The surface this binder covers has two parts: a helical patch rich in arginine and lysine, and a pair of short strands joined by a small loop. It belongs to a MerR family transcriptional regulator from Salicibibacter, and the binder is an antibody Fv. Nothing here comes from the bench: every structure and every effect on binding is a model's prediction.

Target: MPLFSIRIVKDLTDLTPRQIRYYESHGFVTPARTEGNQRLFSFADVDRLLDIKQLTERGINMAGIKEVFRDRAEQEEKQSKAERERIETKRLHEQLRWEALNNAHAHKASMIQGQIAHFFH

Starting binder: VH: EVKLDETGGGLVQPGRPMKLSCVASGFTYIIKSYNWVRQSPEKGLEWVAQILIEDDEIETYYSDSVKGRFTISRDDSKSSVYLQMNNLRVEDMGIYYCTGLVDNIAYWGQGTSVTVSS VL: DVVMTQTPLSLPVSLGDQASISCRSSQSLLSSNGENFLRWYLQKPGQSPKVLIYKATNRASGVPDRFSGSGSGTDFTLKISRVEAEDLGVYFCSQSQGPRETFGGGTKLEIK

Predicted starting complex, target first:
Amino acid sequence: MPLFSIRIVKDLTDLTPRQIRYYESHGFVTPARTEGNQRLFSFADVDRLLDIKQLTERGINMAGIKEVFRDRAEQEEKQSKAERERIETKRLHEQLRWEALNNAHAHKASMIQGQIAHFFH
Amino acid sequence: EVKLDETGGGLVQPGRPMKLSCVASGFTYIIKSYNWVRQSPEKGLEWVAQILIEDDEIETYYSDSVKGRFTISRDDSKSSVYLQMNNLRVEDMGIYYCTGLVDNIAYWGQGTSVTVSS
Amino acid sequence: DVVMTQTPLSLPVSLGDQASISCRSSQSLLSSNGENFLRWYLQKPGQSPKVLIYKATNRASGVPDRFSGSGSGTDFTLKISRVEAEDLGVYFCSQSQGPRETFGGGTKLEIK
């Protein structure tokens, strides 16, 4: 399962390390830690950070972002958990993979290939 | 030969401050993660504080028992890490070790003794 | 906090005996990477702890192969295949994930 350093997450999301740490402190992501306490982010963590970035780019403040995620959690509770998770996960991953590949700088394309290799590791 | 050397321990009255120092020598690269760990007969080995460099940012972490009273800092130009201990309590006494993590190995200094007594 | 429990507290042995020390954690130490963040230390009298084993099974540089670590998740074991006089001291396990390393209470290895 691939894990990403905060430096790579910065490159993938265009968030500053300060922003990433801020979102972590508010419970939006909970990355794993090395023995030295360095952050290791999953692909799901990166997806969540990209969601936050899209919401902030639409002008939604942090209180609004918390409300959006709360509302999503409530709607998901009403729907079949298995069906919702399957549909959202597949669509989101396809969309994020497509967007990452189409935002291709040589560096980002190389990082996505490394990410895919780590994922099947 | 790598080593960590702690200094600054001694006798202190409750409520008073003390500052510990640790000098790293023989390491090729800057140590990213330093910790202070203390040892007492009653509580054994107990982690106290960490100072970490991650992506050129410095972060600090403290155990709940010392948060607000202790401050860890580093000066990489002197290969040094410090622990400023304010408002010392009897339960803070023990041997304080400086540790540094390199290639999965936690290197430990020899320790410096802190005695808190009225 | 992750609680680390060692047994036995004291382990008297004769030179040449096999020794076995148990360490149990209150939470799984198996990371998402498949690594177990458990360390074994030896503290000889008058000295600071020194790492013997990291990530449950890996010997630190210079540690003799008579020391071996095993286990995963919550149950871990340190074995010394043939105890030598230089092995005397107190053995500690620790969970080493994140900033808050927590330590077992120690096992004193003594020669009869």

Positions are counted sequentially along each chain. Each round mutates the best design so far, called the reference. The first reference is the starting binder, which the model cannot place on the target with confidence.

Round 1 changes heavy-chain E to D at position 54, along with light-chain R to F at 39, S to G at 96 and P to D at 99. Their original contacts are unknown. The prediction is a worse binder. Its placement stays uncertain, so contacts offer no explanation.

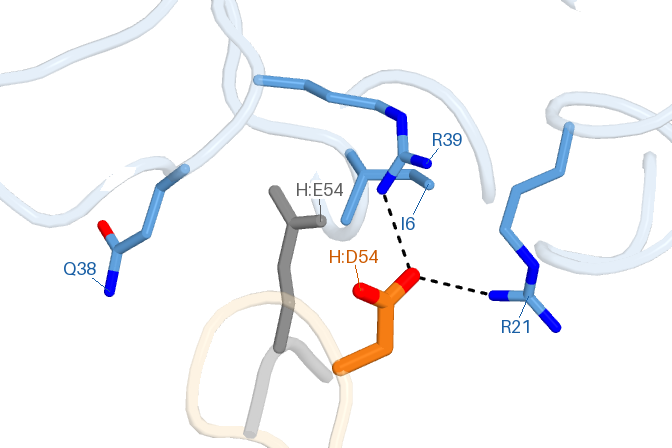
Heavy-chain E to D at 54 with target I6, R21, Q38 and R39; old side chains are gray, new ones orange and target residues blue. Each close-up shows one of several predicted models, with close polar atoms joined by dashes; the description keeps to bonds found in a majority of the models.

Round 2 again changes heavy-chain E to D at 54, now with heavy-chain L to V at 101 and light-chain R to P at 39. This binder is predicted to underperform the reference. All three side chains get shorter, but without a reliable pose we cannot tell whether reach matters.

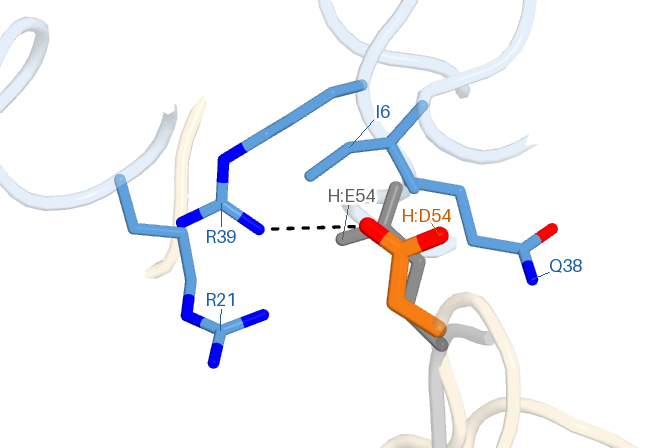
Heavy-chain E to D at 54 with target I6, R21, Q38 and R39.

Round 3 makes heavy-chain E to N at 54, D to F at 55 and E to D at 59, plus light-chain P to N at 99. Predicted affinity falls. The pose is still unresolved, though removing two negative charges could plausibly hurt against a basic surface.

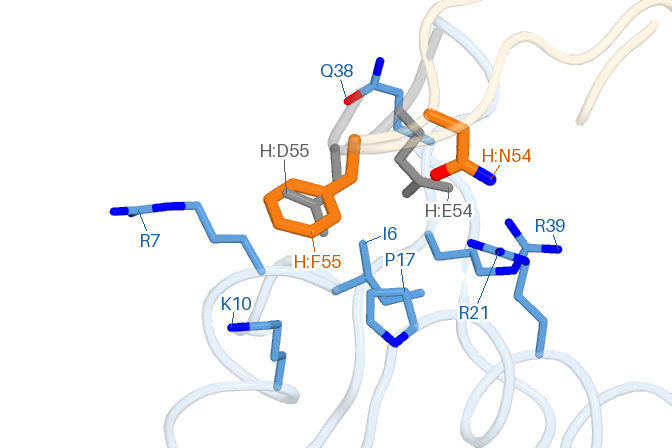
Heavy-chain D to F at 55 and E to N at 54 with target R7, K10, R21 and R39.

Round 4 tries heavy-chain S to Y at 33 and L to E at 52, with light-chain N to R at 33. In the model, this seems to hurt binding. No dependable contacts emerge to say why.

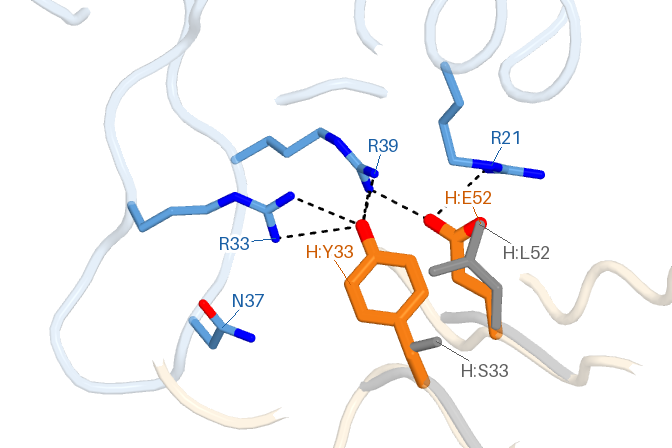
Heavy-chain L to E at 52 and S to Y at 33 with target R21, R33, N37 and R39, the old binder overlaid on the new pose.

Round 5 pairs heavy-chain D to G at 103 with light-chain N to I at 33. The binder is expected to gain affinity, and both mutations enter the reference. A credible pose now appears, in which light-chain I33 grazes target A32 and heavy-chain G103 makes no lasting contact. So little contact hardly explains the gain; glycine may let CDR-H3 settle differently.

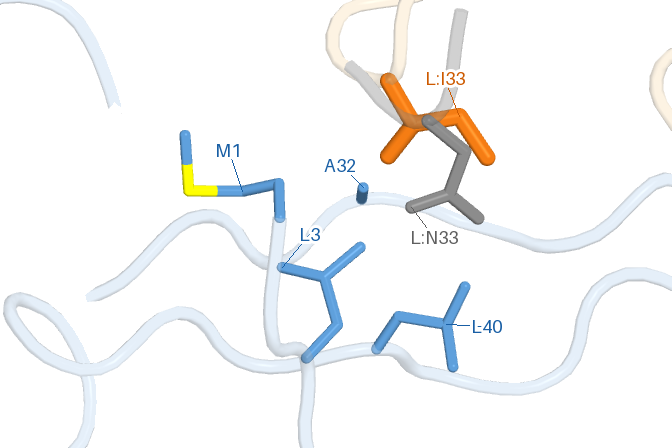
Light-chain N to I at 33 with target M1, L3, A32 and L40.

Round 6 changes heavy-chain L to N at 101, and light-chain Q to D at 97 and P to N at 99. The leucine brushes target E35 and G36, the glutamine hydrogen-bonds to the backbone of target R33 and T34, and the proline rests against target N37. The model calls this a far worse binder. The pose becomes unreliable, perhaps because three contacts around the target's loop are disturbed at once.

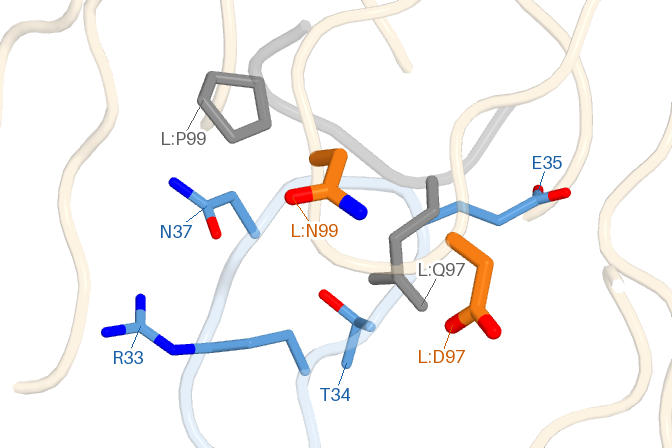
Light-chain Q to D at 97 and P to N at 99 with target R33, T34, E35 and N37, overlaid on the earlier pose.

Round 7 makes heavy-chain I to T at 105, which has no steady target contact, and light-chain S to G at 32, which skims target A32. The variant is predicted to perform about like the reference, which stays. The threonine remains out of contact, the glycine skims target M1 and P2, and heavy-chain D55 gains a salt bridge to target R7. Both positions look peripheral.

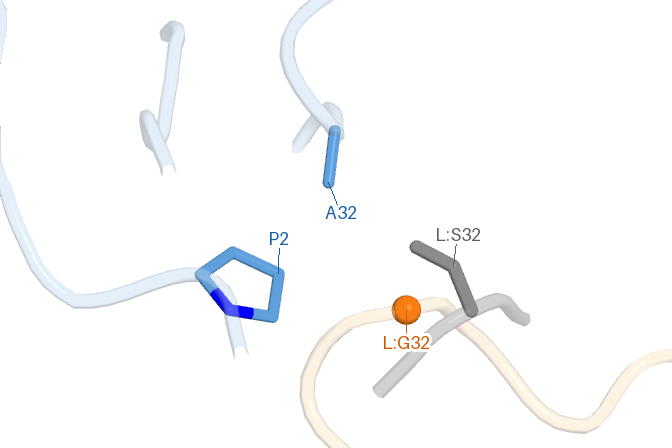
Light-chain S to G at 32 with target P2 and A32.

Round 8 changes heavy-chain D to G at 55, E to G at 59 and N to Q at 104. The aspartate lies against target R7 and forms a salt bridge with K10, the glutamate pairs with target R21 and R39, and the asparagine has no regular partner. Computed affinity drops. The model loses its pose, likely because glycine cannot replace those charge pairs.

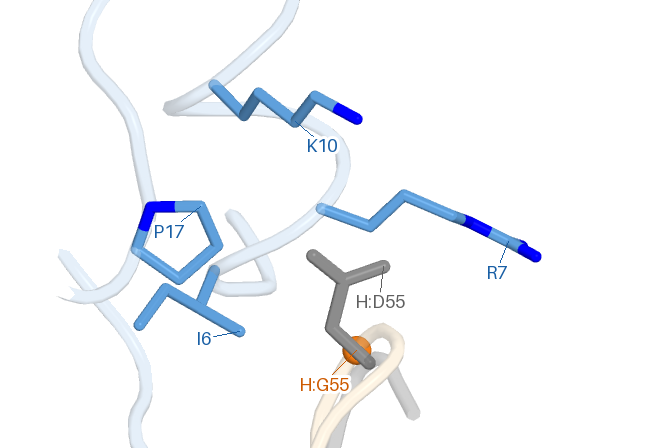
Heavy-chain D to G at 55 with target I6, R7, K10 and P17.

Round 9 makes light-chain F to L at 37 and R to K at 39. Both meet target E35, the first by packing and the second through a salt bridge. These conservative swaps are predicted to hurt binding, and placement turns uncertain. Holding E35 may take a flat ring, arginine's forked tip, or both.

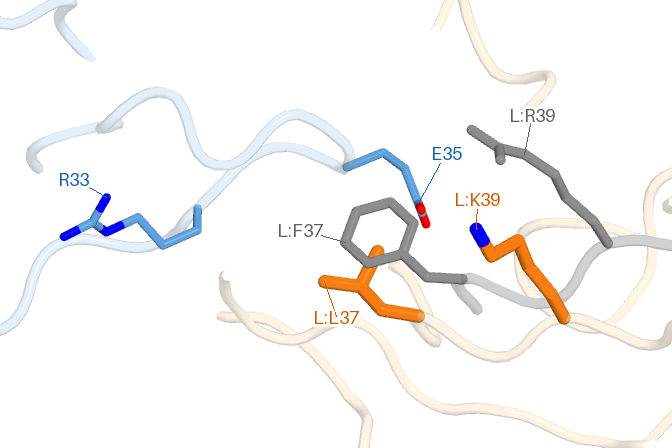
Light-chain F to L at 37 and R to K at 39 with target R33 and E35.

Round 10 combines heavy-chain I to Q at 53 with light-chain S to H at 96. The isoleucine's backbone hydrogen-bonds to target Q38, while the serine packs against and hydrogen-bonds to target E35. A loss of affinity is expected. No trustworthy pose remains; a rigid histidine ring may fit poorly beside E35, though the glutamine could also be responsible.

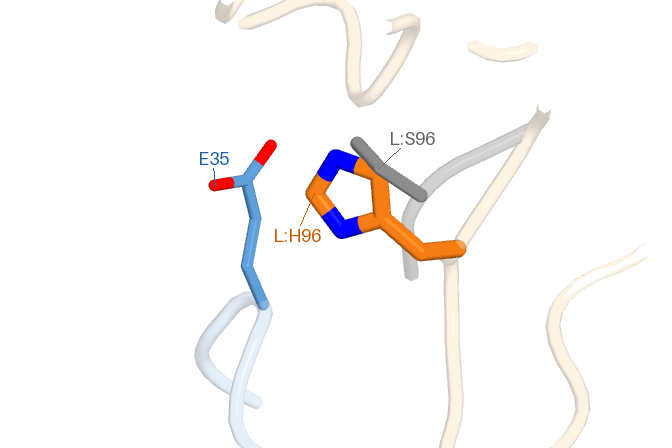
Light-chain S to H at 96 with target E35, overlaid on the earlier pose.

Round 11 changes heavy-chain S to N at 33 and L to N at 52, and light-chain S to K at 96 and P to A at 99. In order, the old residues graze target G36, pack against N37 and Q38, hydrogen-bond to E35, and lean on N37. The prediction is a better binder, and all four carry forward.

The new residues favor the target's backbone: heavy-chain N33 hydrogen-bonds to it at G36, heavy-chain N52 at G36 and N37, and light-chain K96 at E35. The alanine only brushes target N37. Elsewhere, heavy-chain D55 and E57 gain salt bridges to target R7 and R21, while heavy-chain Q50 and E54 and light-chain Q97 each lose a hydrogen bond. Compact amides and a flexible lysine plausibly suit the exposed loop, but no one mutation can claim the gain.

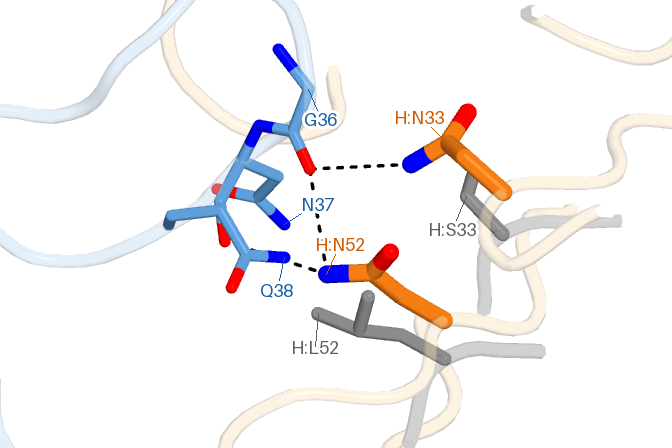
Heavy-chain L to N at 52 and S to N at 33 with target G36, N37 and Q38.

Round 12 makes heavy-chain Y to S at 29, Y to M at 34 and I to K at 53. Neither tyrosine holds a target contact, and the isoleucine bonds to target Q38 through its backbone. The variant outperforms the reference in the model and replaces it. Positions 29 and 34 stay out of contact, the lysine keeps the backbone bond, and heavy-chain N52 trades its bond to target G36 for one to Q38. The benefit may come indirectly, through loop shape.

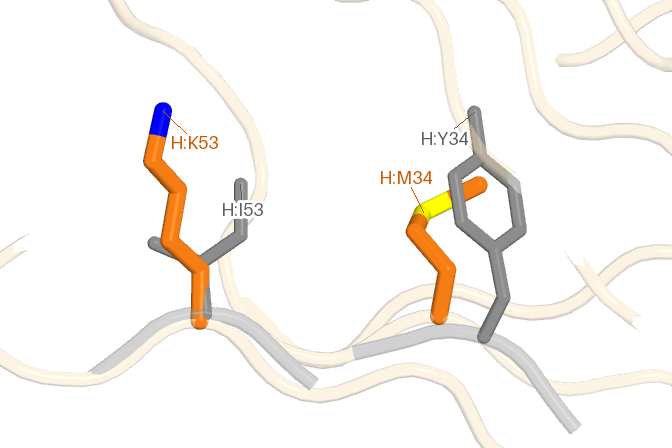
Heavy-chain I to K at 53 and Y to M at 34, with no target residue near enough to draw.

Round 13 changes heavy-chain Q to K at 50 and L to F at 101, and light-chain S to G at 32 and I to L at 33. In order, these hydrogen-bond to target N37, pack against E35, skim P2 and A32, and pack against P2. Modelled affinity falls. The phenylalanine adds contact with target G36, the leucine adds A32, T34 and L40, and the glycine changes little. The lysine, however, merely grazes target N37, and the lost hydrogen bond may outweigh the extra packing.

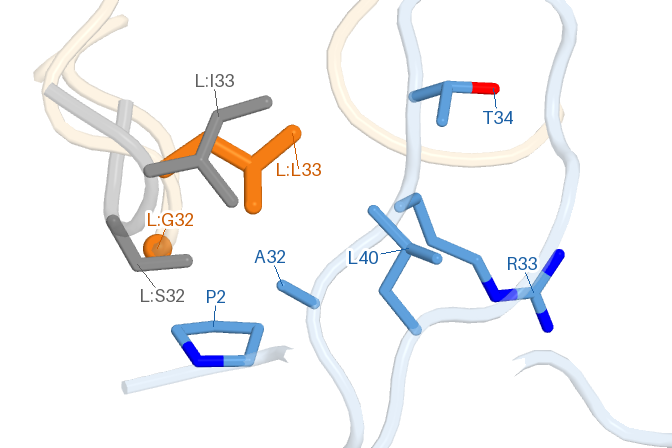
Light-chain I to L at 33 and S to G at 32 with target P2, A32, T34 and L40.

Round 14 pairs heavy-chain I to D at 58, which has no steady contact, with light-chain S to G at 32, which lightly touches target P2 and A32. This seems to help predicted binding, and both are kept. The aspartate finds no partner, the glycine brushes only target A32, and heavy-chain E57 stops packing against target R21. Contacts do not explain the result, though extra negative charge may suit the basic patch.

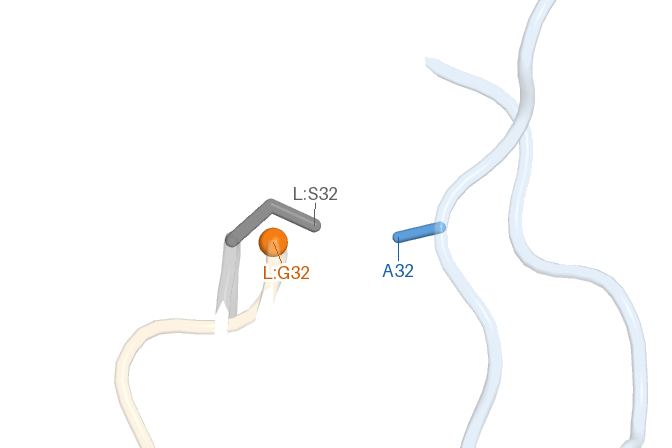
Light-chain S to G at 32 with target A32.

Round 15 makes heavy-chain N to Q at 52 and E to W at 59, plus light-chain A to K at 99. The asparagine hydrogen-bonds to target N37 and Q38, the glutamate bridges to target R21 and R39, and the alanine grazes target N37. The model expects a large loss of affinity. The glutamine keeps the N37 backbone bond but drops Q38, the tryptophan packs against R21 without either salt bridge, and the lysine adds nothing. The missing polar contacts are the likely cost.

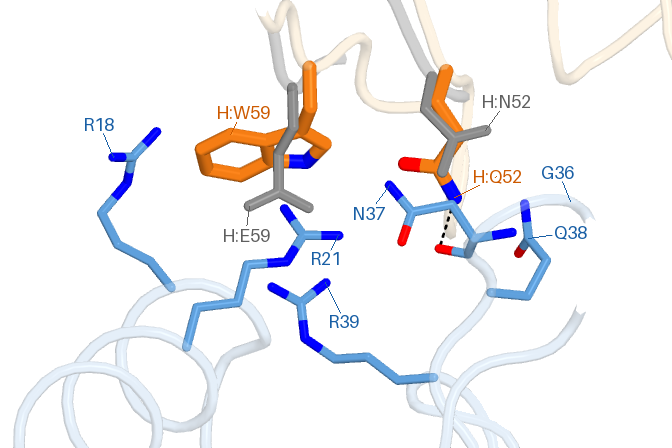
Heavy-chain N to Q at 52 and E to W at 59 with target R21, N37, Q38 and R39.

Round 16 changes light-chain G to L at 34, which has no lasting contact, and light-chain A to H at 99, which brushes target N37. The prediction is a worse binder. Contacts stay the same and leave this unexplained; the larger side chains may strain their loops.

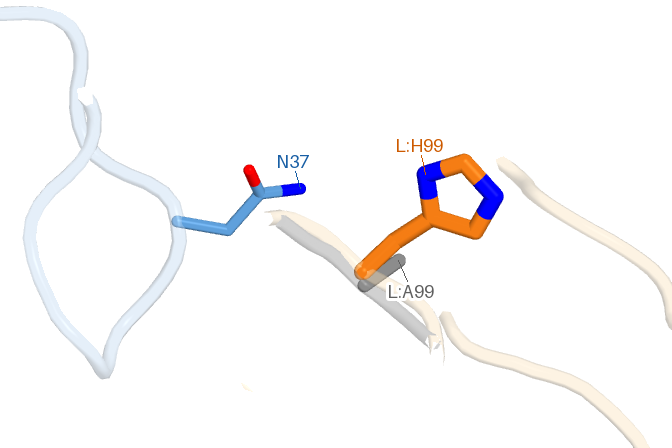
Light-chain A to H at 99 with target N37.

The best design overall comes from round 14 and carries the mutations of rounds 5, 11, 12 and 14. It is predicted to bind far better than the start, with a moderately confident interface.

Final binder: VH: EVKLDETGGGLVQPGRPMKLSCVASGFTSIIKNMNWVRQSPEKGLEWVAQINKEDDEDETYYSDSVKGRFTISRDDSKSSVYLQMNNLRVEDMGIYYCTGLVGNIAYWGQGTSVTVSS VL: DVVMTQTPLSLPVSLGDQASISCRSSQSLLSGIGENFLRWYLQKPGQSPKVLIYKATNRASGVPDRFSGSGSGTDFTLKISRVEAEDLGVYFCSQKQGARETFGGGTKLEIK

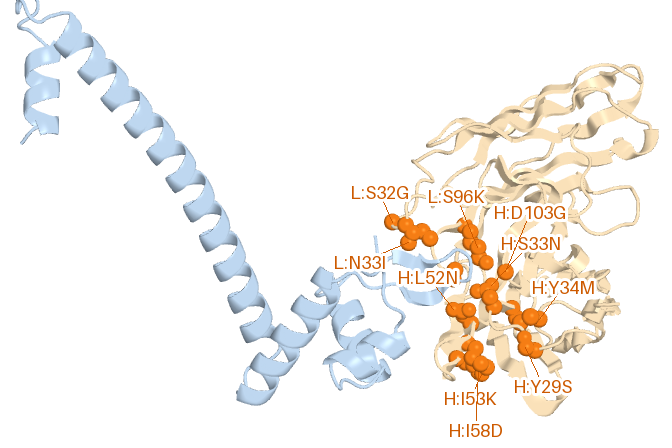
The final complex, with the target pale blue, the binder pale orange and mutated side chains as orange spheres.

Mutations always came in groups, so preferences at single positions are inferences. Against the target's basic patch, the predictions favor an acidic CDR-H2: heavy-chain E54 pairs with target R39, D55 with K10, E57 with R21, and E59 with both R21 and R39.

Along target G36, N37 and Q38, they favor amides, with asparagine at heavy-chain 33 and 52 and glutamine at 50, supported by the backbone of 53. Target E35 is best served by light-chain R39 for a salt bridge, light-chain K96 for a backbone hydrogen bond, and light-chain F37 and heavy-chain L101 for packing.

The predictions argue against shortening or neutralizing the acids at heavy-chain 54, 55 and 59, making even conservative swaps at light-chain 37 and 39, replacing heavy-chain L101, putting large or polar residues at light-chain 99, and giving up hydrogen bonds or salt bridges for bulk.